# Side-chain swaps in a nanobody facing a zinc ribbon domain-containing protein

An aspartate stands in the middle of a strikingly aromatic loop on this target, a charged residue with phenylalanines on either side. The protein is the zinc ribbon domain-containing protein from *Duganella guangzhouensis*; zinc ribbons are small folds that typically hold a zinc ion between cysteines. The sequence studied may be one domain of it.

Target sequence: MRKCPSCAEVVKAEAVVCRFCQRELPAIEAPVKTQAQYEEEMLILMDKYSIFFDGFNYFYKKEKFPTFAAALEQAKAA

The aspartate is D54, in the stretch I51 F52 F53 D54 G55 F56. Near it lie a helix that carries both acidic and greasy residues, and a separate patch around V10, R19 and F20. A binder here has to satisfy charge and aromatic surface together.

The binder is a nanobody, a single antibody domain that reaches its target mainly through three loops, CDR1 to CDR3. Residues are numbered sequentially along each chain, not by an antibody scheme.

Starting nanobody: EVQLVESGGGLVQPGGSLRLSCAASDYTGTFAVMGWYRQAPGKGREFVAAIQSNGLTKYADSVKGRFTISRDNSKNTVYLQMNSLRAEDTAVYYCAAANLFSDGPKYWGQGTQVTVSS

This is the structural model for those sequences.
């Protein structure tokens, strides 16, 4: 797993195009982190900013977001 | 192949209680979120409750104070304690599980019928 440098969404390390913003991804030799490692980091941030995921959408203060990066940006801006 | 197996549904009088359980099979990790959705006849599927692996919970407003979600991460099992049941709680209840990525796979149970009738 790795982050897209354009939109910060987490994608598969072997992906050539980000499925969220449709930009080409830079080449990477090997995965930086496992899915479990990224999920642990996301859970820490979600606890810190009170972001909830229901399996489909992320929530911050009753506002719904389709991606984690969008919810986190809103939470940090508050 | 991962399968979610629900149990605990049934017929109950108004004001009664039921406890739903859902266990995942053939999955060795821990789901980031597990939860419950319900669908009444002629209506869309509606969110009921969910619990993250870190213990955070969310409830639909219609069930707050009456329903309690819990989980056992080591068994990939989620529970829904339903108290003070009302006729409008009548629905097929679906267990769901997912990891945190919004485009990742979603797993659903077959559904269990809950009927609240006098």
């Amino acid at each position: 797993m790795r982050k897209c440098p354009s939109c910060a969404e987490v994608v598969k390390a072997e992906a050539v195009v980000c499925r969220f913003c449709q930009r080409e991804l830079p080449a990477i030799e090997a995965p930086v982190k496992t899915q479990a490692q990224y999920e642990e980091e996301m859970l820490i941030l979600m606890d810190k900013y009170s972001i909830f995921f229901d399996g489909f959408n992320y929530f911050y203060k009753k506002e719904k977001f389709p991606t984690f990066a969008a919810a986190l940006e809103q939470a940090k801006a508050a | 192949e991962v399968q979610l197996v629900e149990s605990g549904g049934g017929l109950v009088q108004p004001g009664g209680s039921l406890r739903l359980s859902c266990a995942a099979s053939d999955y060795t990790g821990t789901f980031a979120v597990m939860g419950w959705y319900r669908q009444a006849p002629g209506k869309g599927r509606e969110f009921v409750a969910a619990i993250q692996s870190n213990g955070l919970t969310k409830y639909a407003d219609s069930v707050k104070g009456r329903f309690t979600i819990s989980r056992d991460n080591s068994k990939n099992t989620v529970y829904l304690q339903m108290n003070s049941l009302r006729a409008e709680d009548t629905a097929v209840y679906y267990c769901a599980a997912a990891n945190l990525f919004s485009d990742g796979p979603k797993y659903w149970g077959q559904g269990t019928q809950v009927t609240v009738s006098s």

Nothing here is measured: a model generates the structures, and each swap's effect on binding is predicted by scoring the resulting interface. For the starting nanobody, the model settles on no placement that can be trusted, so its contacts are unknown. Each round is compared with the best design so far, called the reference.

## 1. N54T

N54 of the binder sits in CDR2. This swap exchanges its amide for threonine's smaller, branched hydroxyl side chain. With no reliable placement, what N54 touches cannot be said.

The two designs come out level in the prediction, and the reference stays. T54 has no dependable contacts either, so the result has no structural explanation.

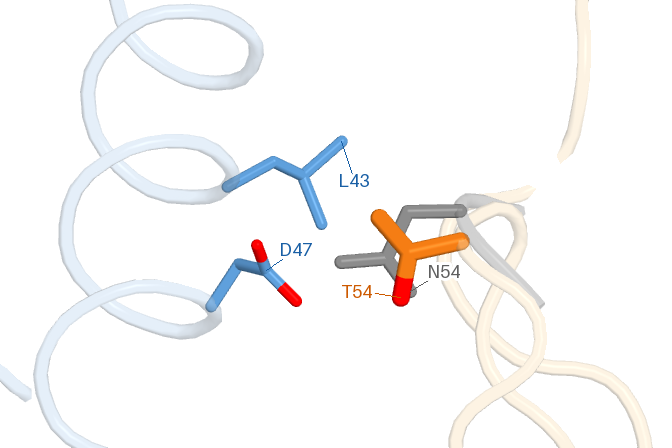
Close-up of N54T, with the old side chain in gray, the new one in orange and target residues L43 and D47 in blue. The close-ups each come from a single predicted structure, whose polar contacts are dashed; a bond that most other predictions lack is treated as absent in the text.

## 2. Q52I/L100G

Two binder loops change at once. In CDR2, Q52 gives up a polar side chain for a greasy one; in CDR3, L100 loses its side chain altogether. The partners of both old residues are unknown.

The double swap comes out behind in the prediction and is dropped. No trustworthy contacts appear for I52 or G100. Losing a large greasy side chain or a polar one could each be costly, but the round cannot separate them.

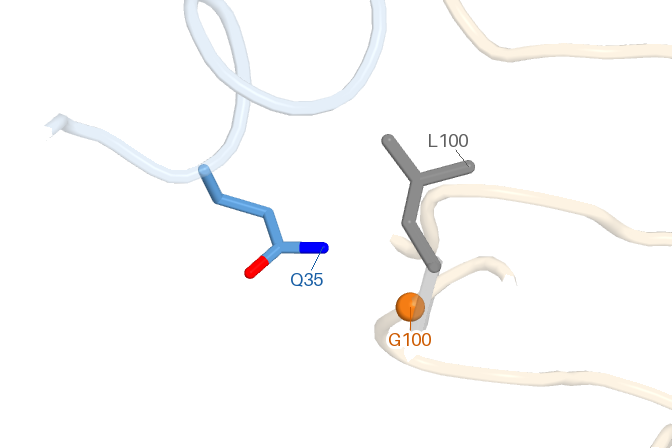
Close-up of L100G, with the old binder laid onto the new pose and target residue Q35 drawn.

## 3. I51Y

I51, also in the binder's CDR2, becomes tyrosine, which is larger, aromatic and able to hydrogen-bond. The old residue has no contacts that can be relied on.

By the model, the swap is neither more nor less likely to bind, so the reference is unchanged. Y51 makes only a slight contact with the target's F52, which may be too little to matter.

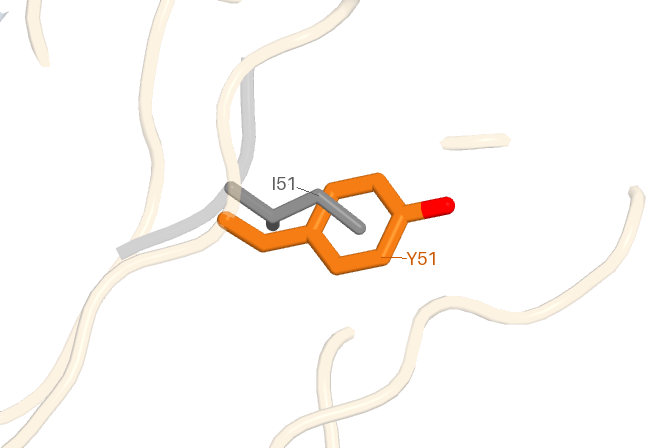
Close-up of I51Y, where no target residue is close enough to be drawn.

## 4. F101P

F101 lies in the binder's CDR3. Proline removes its aromatic ring and stiffens the backbone. Where F101 rests on the target is still unresolved.

The prediction shows no real difference, and the reference keeps its phenylalanine. P101 has no reliable contacts, so this says little about the value of an aromatic ring here.

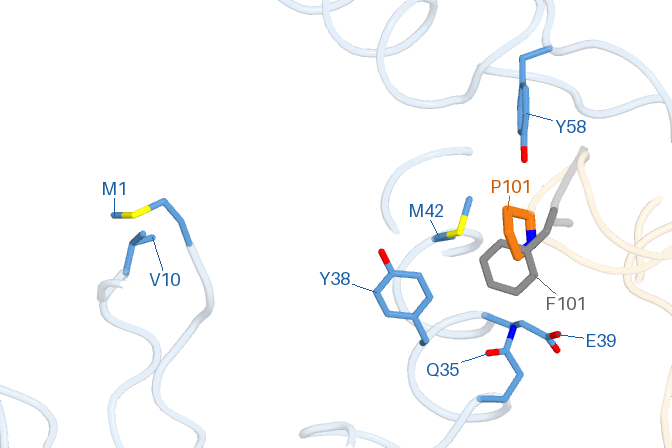
Close-up of F101P, with target residues M1, V10, Q35, Y38, E39, M42 and Y58 drawn.

## 5. D103Y

Further along the binder's CDR3, D103 trades its negative charge for tyrosine's neutral aromatic ring. Its partners, too, are unknown at this stage.

The swap ranks on a par with the reference, which stays. No trusted contact is seen for Y103, and the tie cannot be traced to the interface.

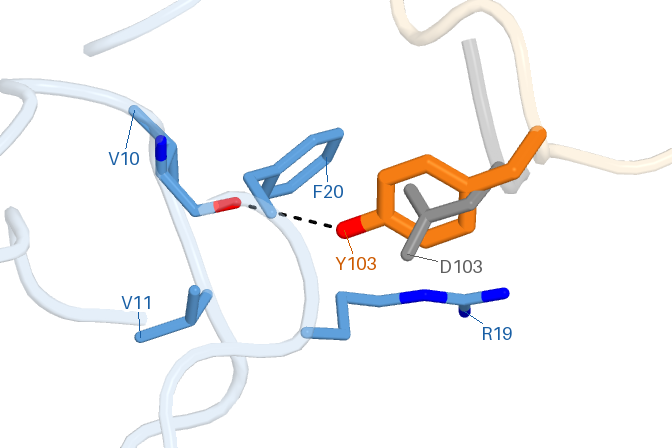
Close-up of D103Y, with target residues V10, V11, R19 and F20 drawn.

## 6. D103E

The same binder position now takes glutamate, which keeps the charge of D103 on a longer side chain. The starting contacts remain undefined.

Again the prediction separates the designs by next to nothing, and the reference is retained. E103 shows no dependable contacts, so whether the extra length matters stays open.

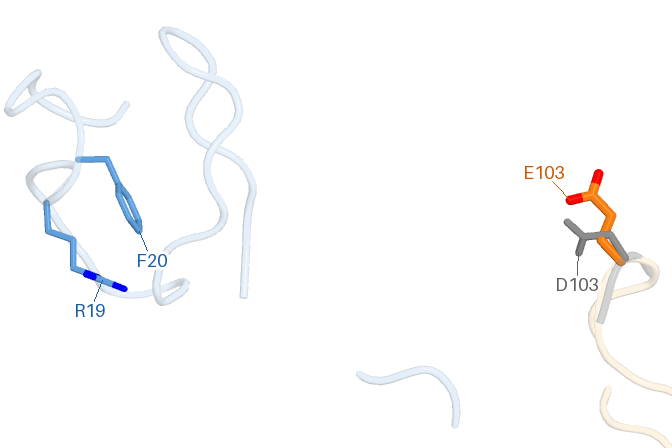
Close-up of D103E, with target residues R19 and F20 drawn.

## 7. A32R

A32 is a small, uncharged residue in the binder's CDR1. Arginine gives it a long, positively charged side chain. No contact can be assigned to the alanine.

This swap comes out ahead in the prediction and becomes the new reference. R32 forms salt bridges with the target's E39 and E40 and lies against L43. Opposite charges probably account for much of the gain, since alanine has nothing to offer two glutamates.

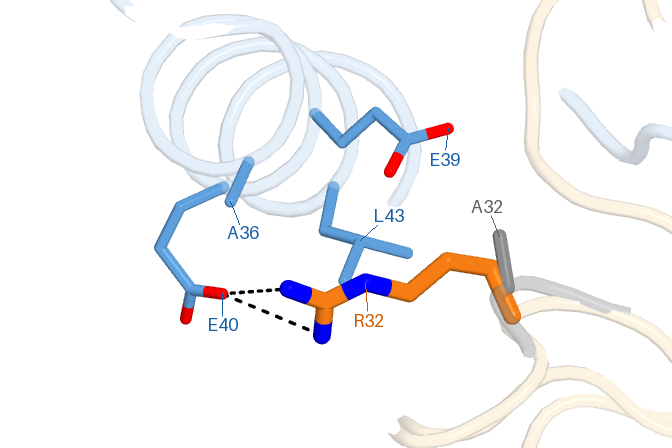
Close-up of A32R, with target residues A36, E39, E40 and L43 drawn.

## 8. N54D

With R32 in place, contacts can be read. N54 in the binder's CDR2 lies lightly against the target's L43 and D47. Aspartate is close to it in size but negatively charged.

The swap falls far behind in the prediction, and N54 is kept. No trusted placement remains for D54 of the binder. A likely reason is repulsion between its new charge and the target's D47.

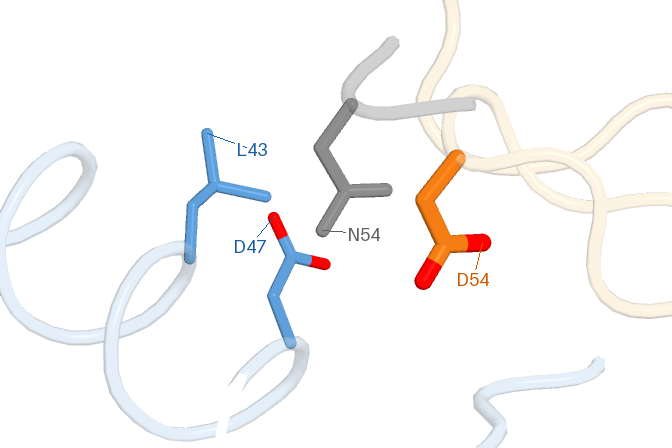
Close-up of N54D, with target residues L43 and D47 drawn.

## 9. D103M

In the reference, D103 of the binder's CDR3 forms a salt bridge with the target's R19. Methionine is greasy and uncharged.

By the model, this version is far less likely to bind, and the reference stands. M103 has no reliable contacts. It cannot pair with R19 through charge, which may be part of the cost, though the missing contacts leave the cause uncertain.

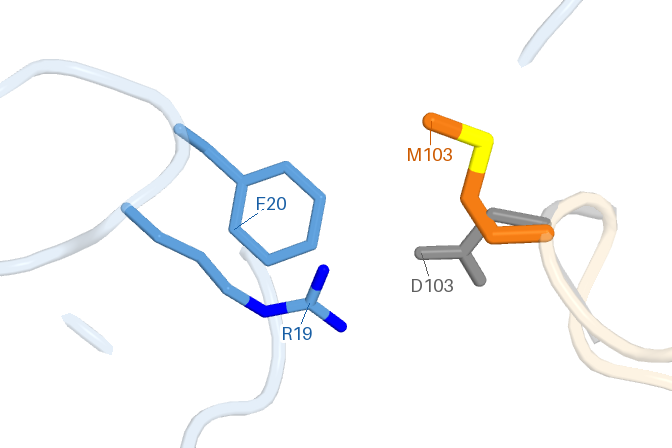
Close-up of D103M, with target residues R19 and F20 drawn.

## 10. L56R

L56, in the binder's CDR2, rests against the target's F52. The swap replaces this greasy side chain with a long, positive arginine.

It comes out ahead in the prediction, so the reference now carries both A32R and L56R. R56 keeps the contact with F52 and adds a salt bridge to D47. Elsewhere, R32 now also lies along E39, and the binder's A50 meets the target's D54. The added charge pairing is the likeliest source of the gain.

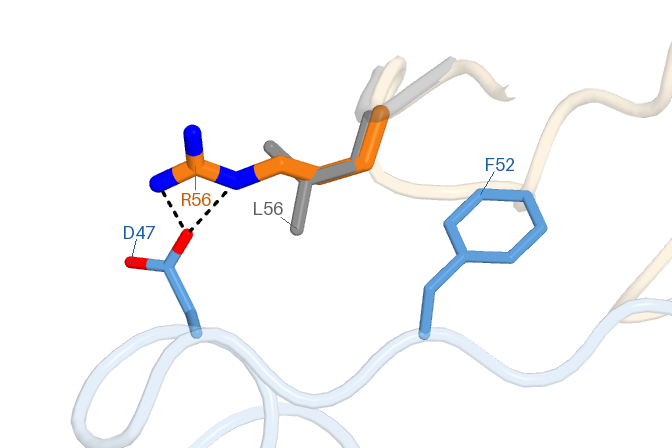
Close-up of L56R, with target residues D47 and F52 drawn.

## 11. N54Q

N54 still makes its light contacts with the target's L43 and D47. Glutamine has the same amide on a side chain one carbon longer.

The longer version is less likely to bind, by the model, and is not carried forward. Yet Q54 gains a hydrogen bond to D47, while R32 no longer lies along E39. The new bond alone would suggest a benefit, so the contacts don't fully explain the loss; the extra length may disturb the neighborhood.

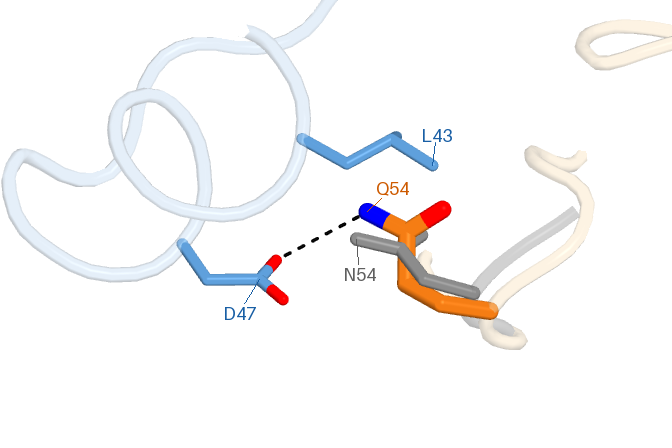
Close-up of N54Q, with target residues L43 and D47 drawn.

## 12. S53F

Next to N54 in the binder's CDR2, the small S53 makes slight contact with the target's L43. Phenylalanine puts a bulky aromatic ring there.

In the prediction the swap lands far behind, and serine stays. F53 of the binder does press more fully against L43, so the listed contacts do not account for the drop. Its size may be hard to accommodate.

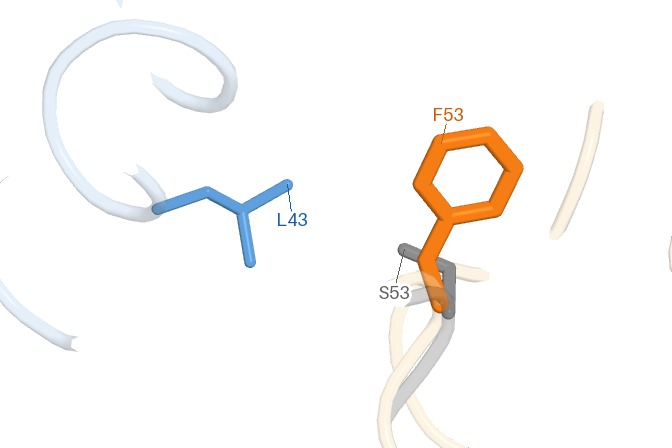
Close-up of S53F, with target residue L43 drawn.

## 13. D103Y

This swap returns on the new reference, where D103 of the binder lies against the target's R19 and F20 and holds a salt bridge with R19. Tyrosine gives up that charge for an aromatic ring.

The outcome is again a near tie, and D103 remains. Y103 finds no steady contact on the target. Losing the salt bridge is therefore not decisive in itself, by the model, though the contacts do not show what makes up for it.

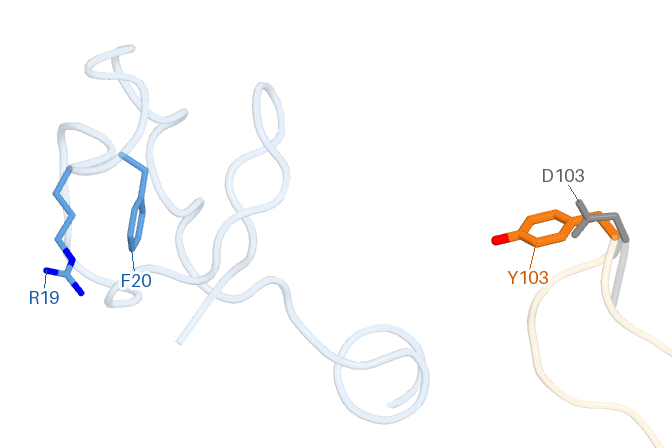
Close-up of D103Y, with target residues R19 and F20 drawn.

## 14. K106P

K106, in the binder's CDR3, hydrogen-bonds through its side chain to the backbone of the target's G55 and lies against G55 and F56. Proline is shorter, rigid and uncharged.

The swap comes out behind in the prediction, and the lysine is kept. P106 still meets G55 and F56, and the binder's F101 gains Y38. But N99 loses E39, and S102 loses both F53 and its backbone hydrogen bond to Y58. Proline's side chain cannot hydrogen-bond, which probably contributes alongside these wider losses.

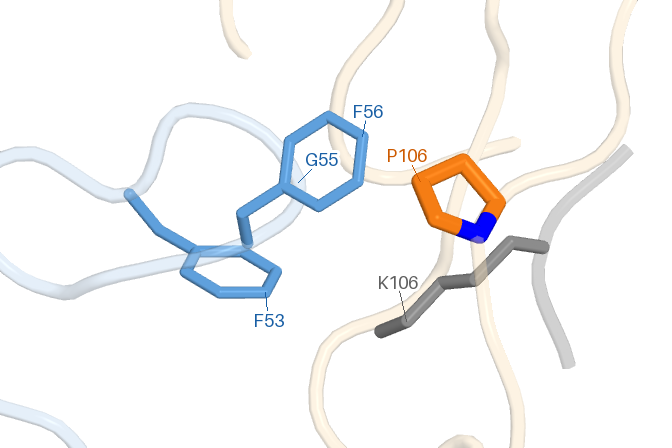
Close-up of K106P, with target residues F53, G55 and F56 drawn.

## 15. N54S

N54, with its light contacts to the target's L43 and D47, is now cut down to serine, which stays polar but is smaller.

Serine leaves the binder less likely to bind, by the model, and the reference is unchanged. S54 has no steady contact with the target. The shorter side chain probably gives up what little asparagine reaches.

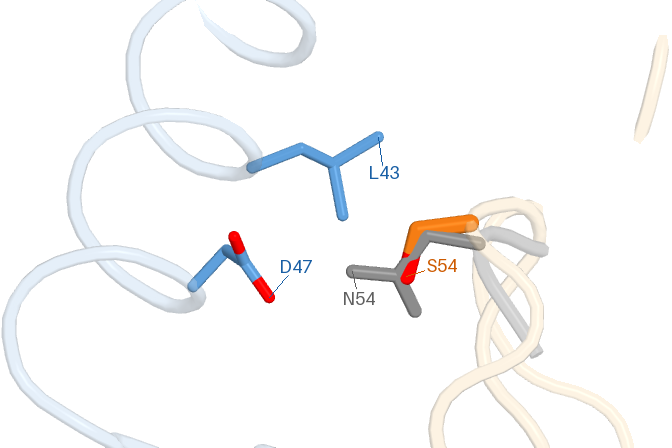
Close-up of N54S, with target residues L43 and D47 drawn.

## 16. S102A

S102 of the binder's CDR3 lies against the target's F53 and Y58. Its backbone hydrogen-bonds to Y58, and its side chain to the backbone of P66. Alanine removes only the hydroxyl.

Neither version has a meaningful edge in the prediction, so serine stays. A102 keeps everything except the bond to P66. That hydrogen bond therefore seems to add little, perhaps because the backbone and the small side chain do most of the work.

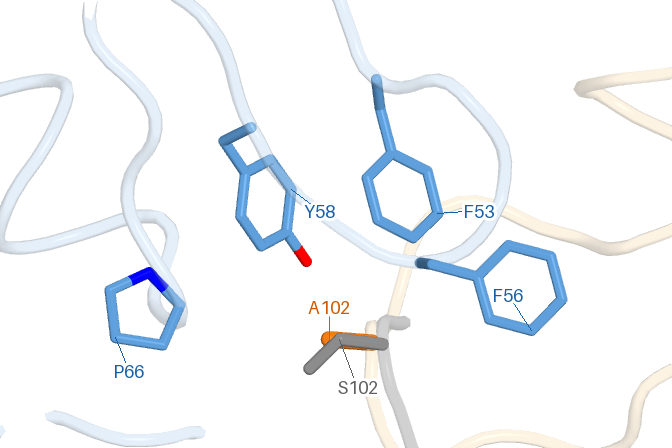
Close-up of S102A, with target residues F53, F56, Y58 and P66 drawn.

## 17. N99G/D103Y

Two CDR3 positions of the binder change together. N99, which lies against the target's E39, becomes glycine. D103, which meets R19 and F20 and bridges to R19, becomes tyrosine.

The pair comes out ahead in the prediction and becomes the new reference. G99 keeps only slight contact with E39 and F53. Y103 now lies against R19 and F20 and hydrogen-bonds to the backbone of V10. On the same background, D103Y alone only tied, so tyrosine by itself does not explain the gain. Glycine's flexibility may help the ring settle, but N99G is untested alone.

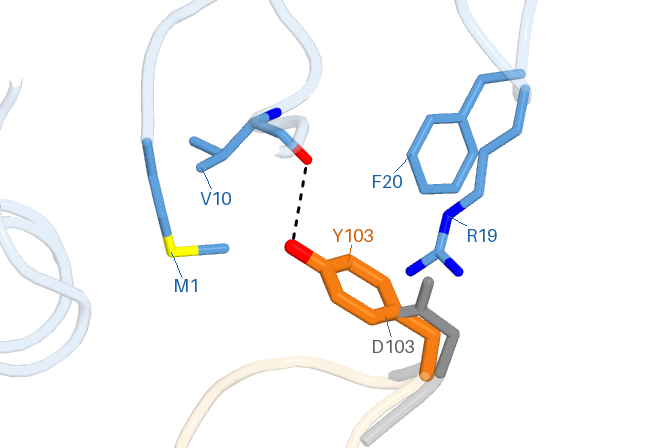
Close-up of D103Y from the double swap, with target residues M1, V10, R19 and F20 drawn.

## 18. Y103R

The binder's Y103, with its contacts to the target's V10, R19 and F20, is replaced by arginine, which is long and positively charged.

Far less likely to bind, by the model, the arginine version is set aside. R103 keeps only a slight contact with G55. G104 gains a backbone-to-backbone hydrogen bond with G55, and P105 meets F56, but S102 loses Y58 and its bond to P66. Repulsion between R103 and the target's R19 is a plausible cause.

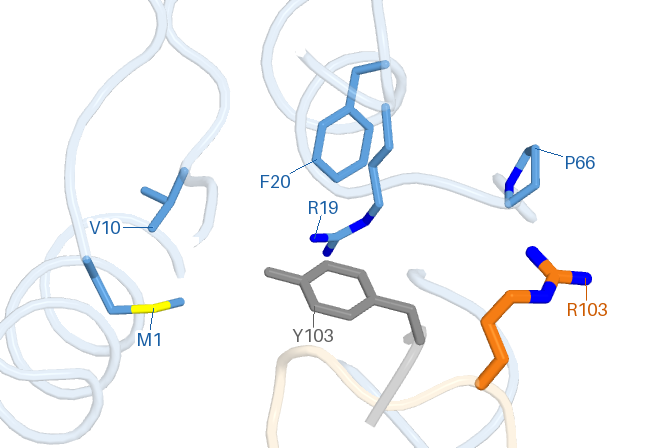
Close-up of Y103R, with target residues M1, V10, R19, F20 and P66 drawn.

## The best design

The overall best is the reference from round 17, which carries A32R, L56R, N99G and D103Y. It comes out far ahead of the starting nanobody in the prediction, with moderate confidence in its modelled interface.

Final nanobody: EVQLVESGGGLVQPGGSLRLSCAASDYTGTFRVMGWYRQAPGKGREFVAAIQSNGRTKYADSVKGRFTISRDNSKNTVYLQMNSLRAEDTAVYYCAAAGLFSYGPKYWGQGTQVTVSS

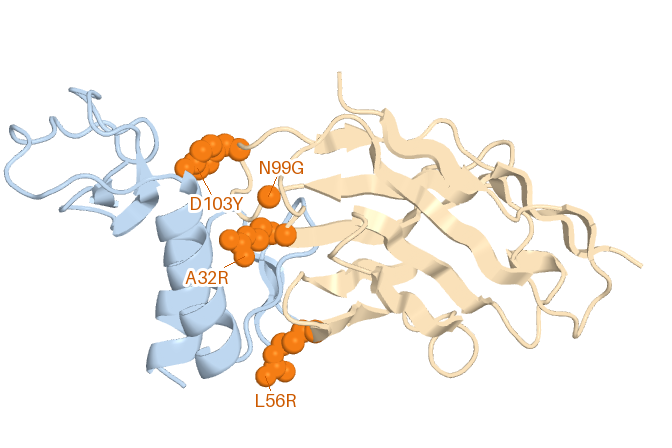
The whole final complex, with the target in pale blue, the binder in pale orange and the side chains that differ from the start as orange spheres.

## What this target wants from a binder

On the acidic helix, the predictions favor positive charge at two binder positions. R32 answers E39 and E40, and R56 answers D47 while still covering F52. Between them, position 54 favors asparagine: a negative charge fares worst there, and both a longer amide and a shorter hydroxyl fall behind. Its neighbor S53 is best left small.

The aromatic loop calls for a mix of greasy surface and hydrogen bonding. In the final model, V33, Y37, A50, Q52, K58 and W108 of the binder all meet this part of the target, and Y37, Q52 and K106 bond to its backbone. Only some of this is tested: proline is disfavored at 106, while the loss from Q52I/L100G cannot be assigned to either position. L100 and F101 make broad contacts in the final model, but the one swap at F101 was judged before any placement could be trusted. At S102 the hydroxyl appears dispensable.

Around R19, the predictions favor tyrosine at position 103 when glycine is at 99, with the credit shared between them. Aspartate ties with tyrosine when N99 is present, whereas methionine there, and arginine in the final background, fall far behind. The broad lesson is to match the charge of each patch: positive toward the helix, never positive toward R19, and no added bulk where the fit is already close.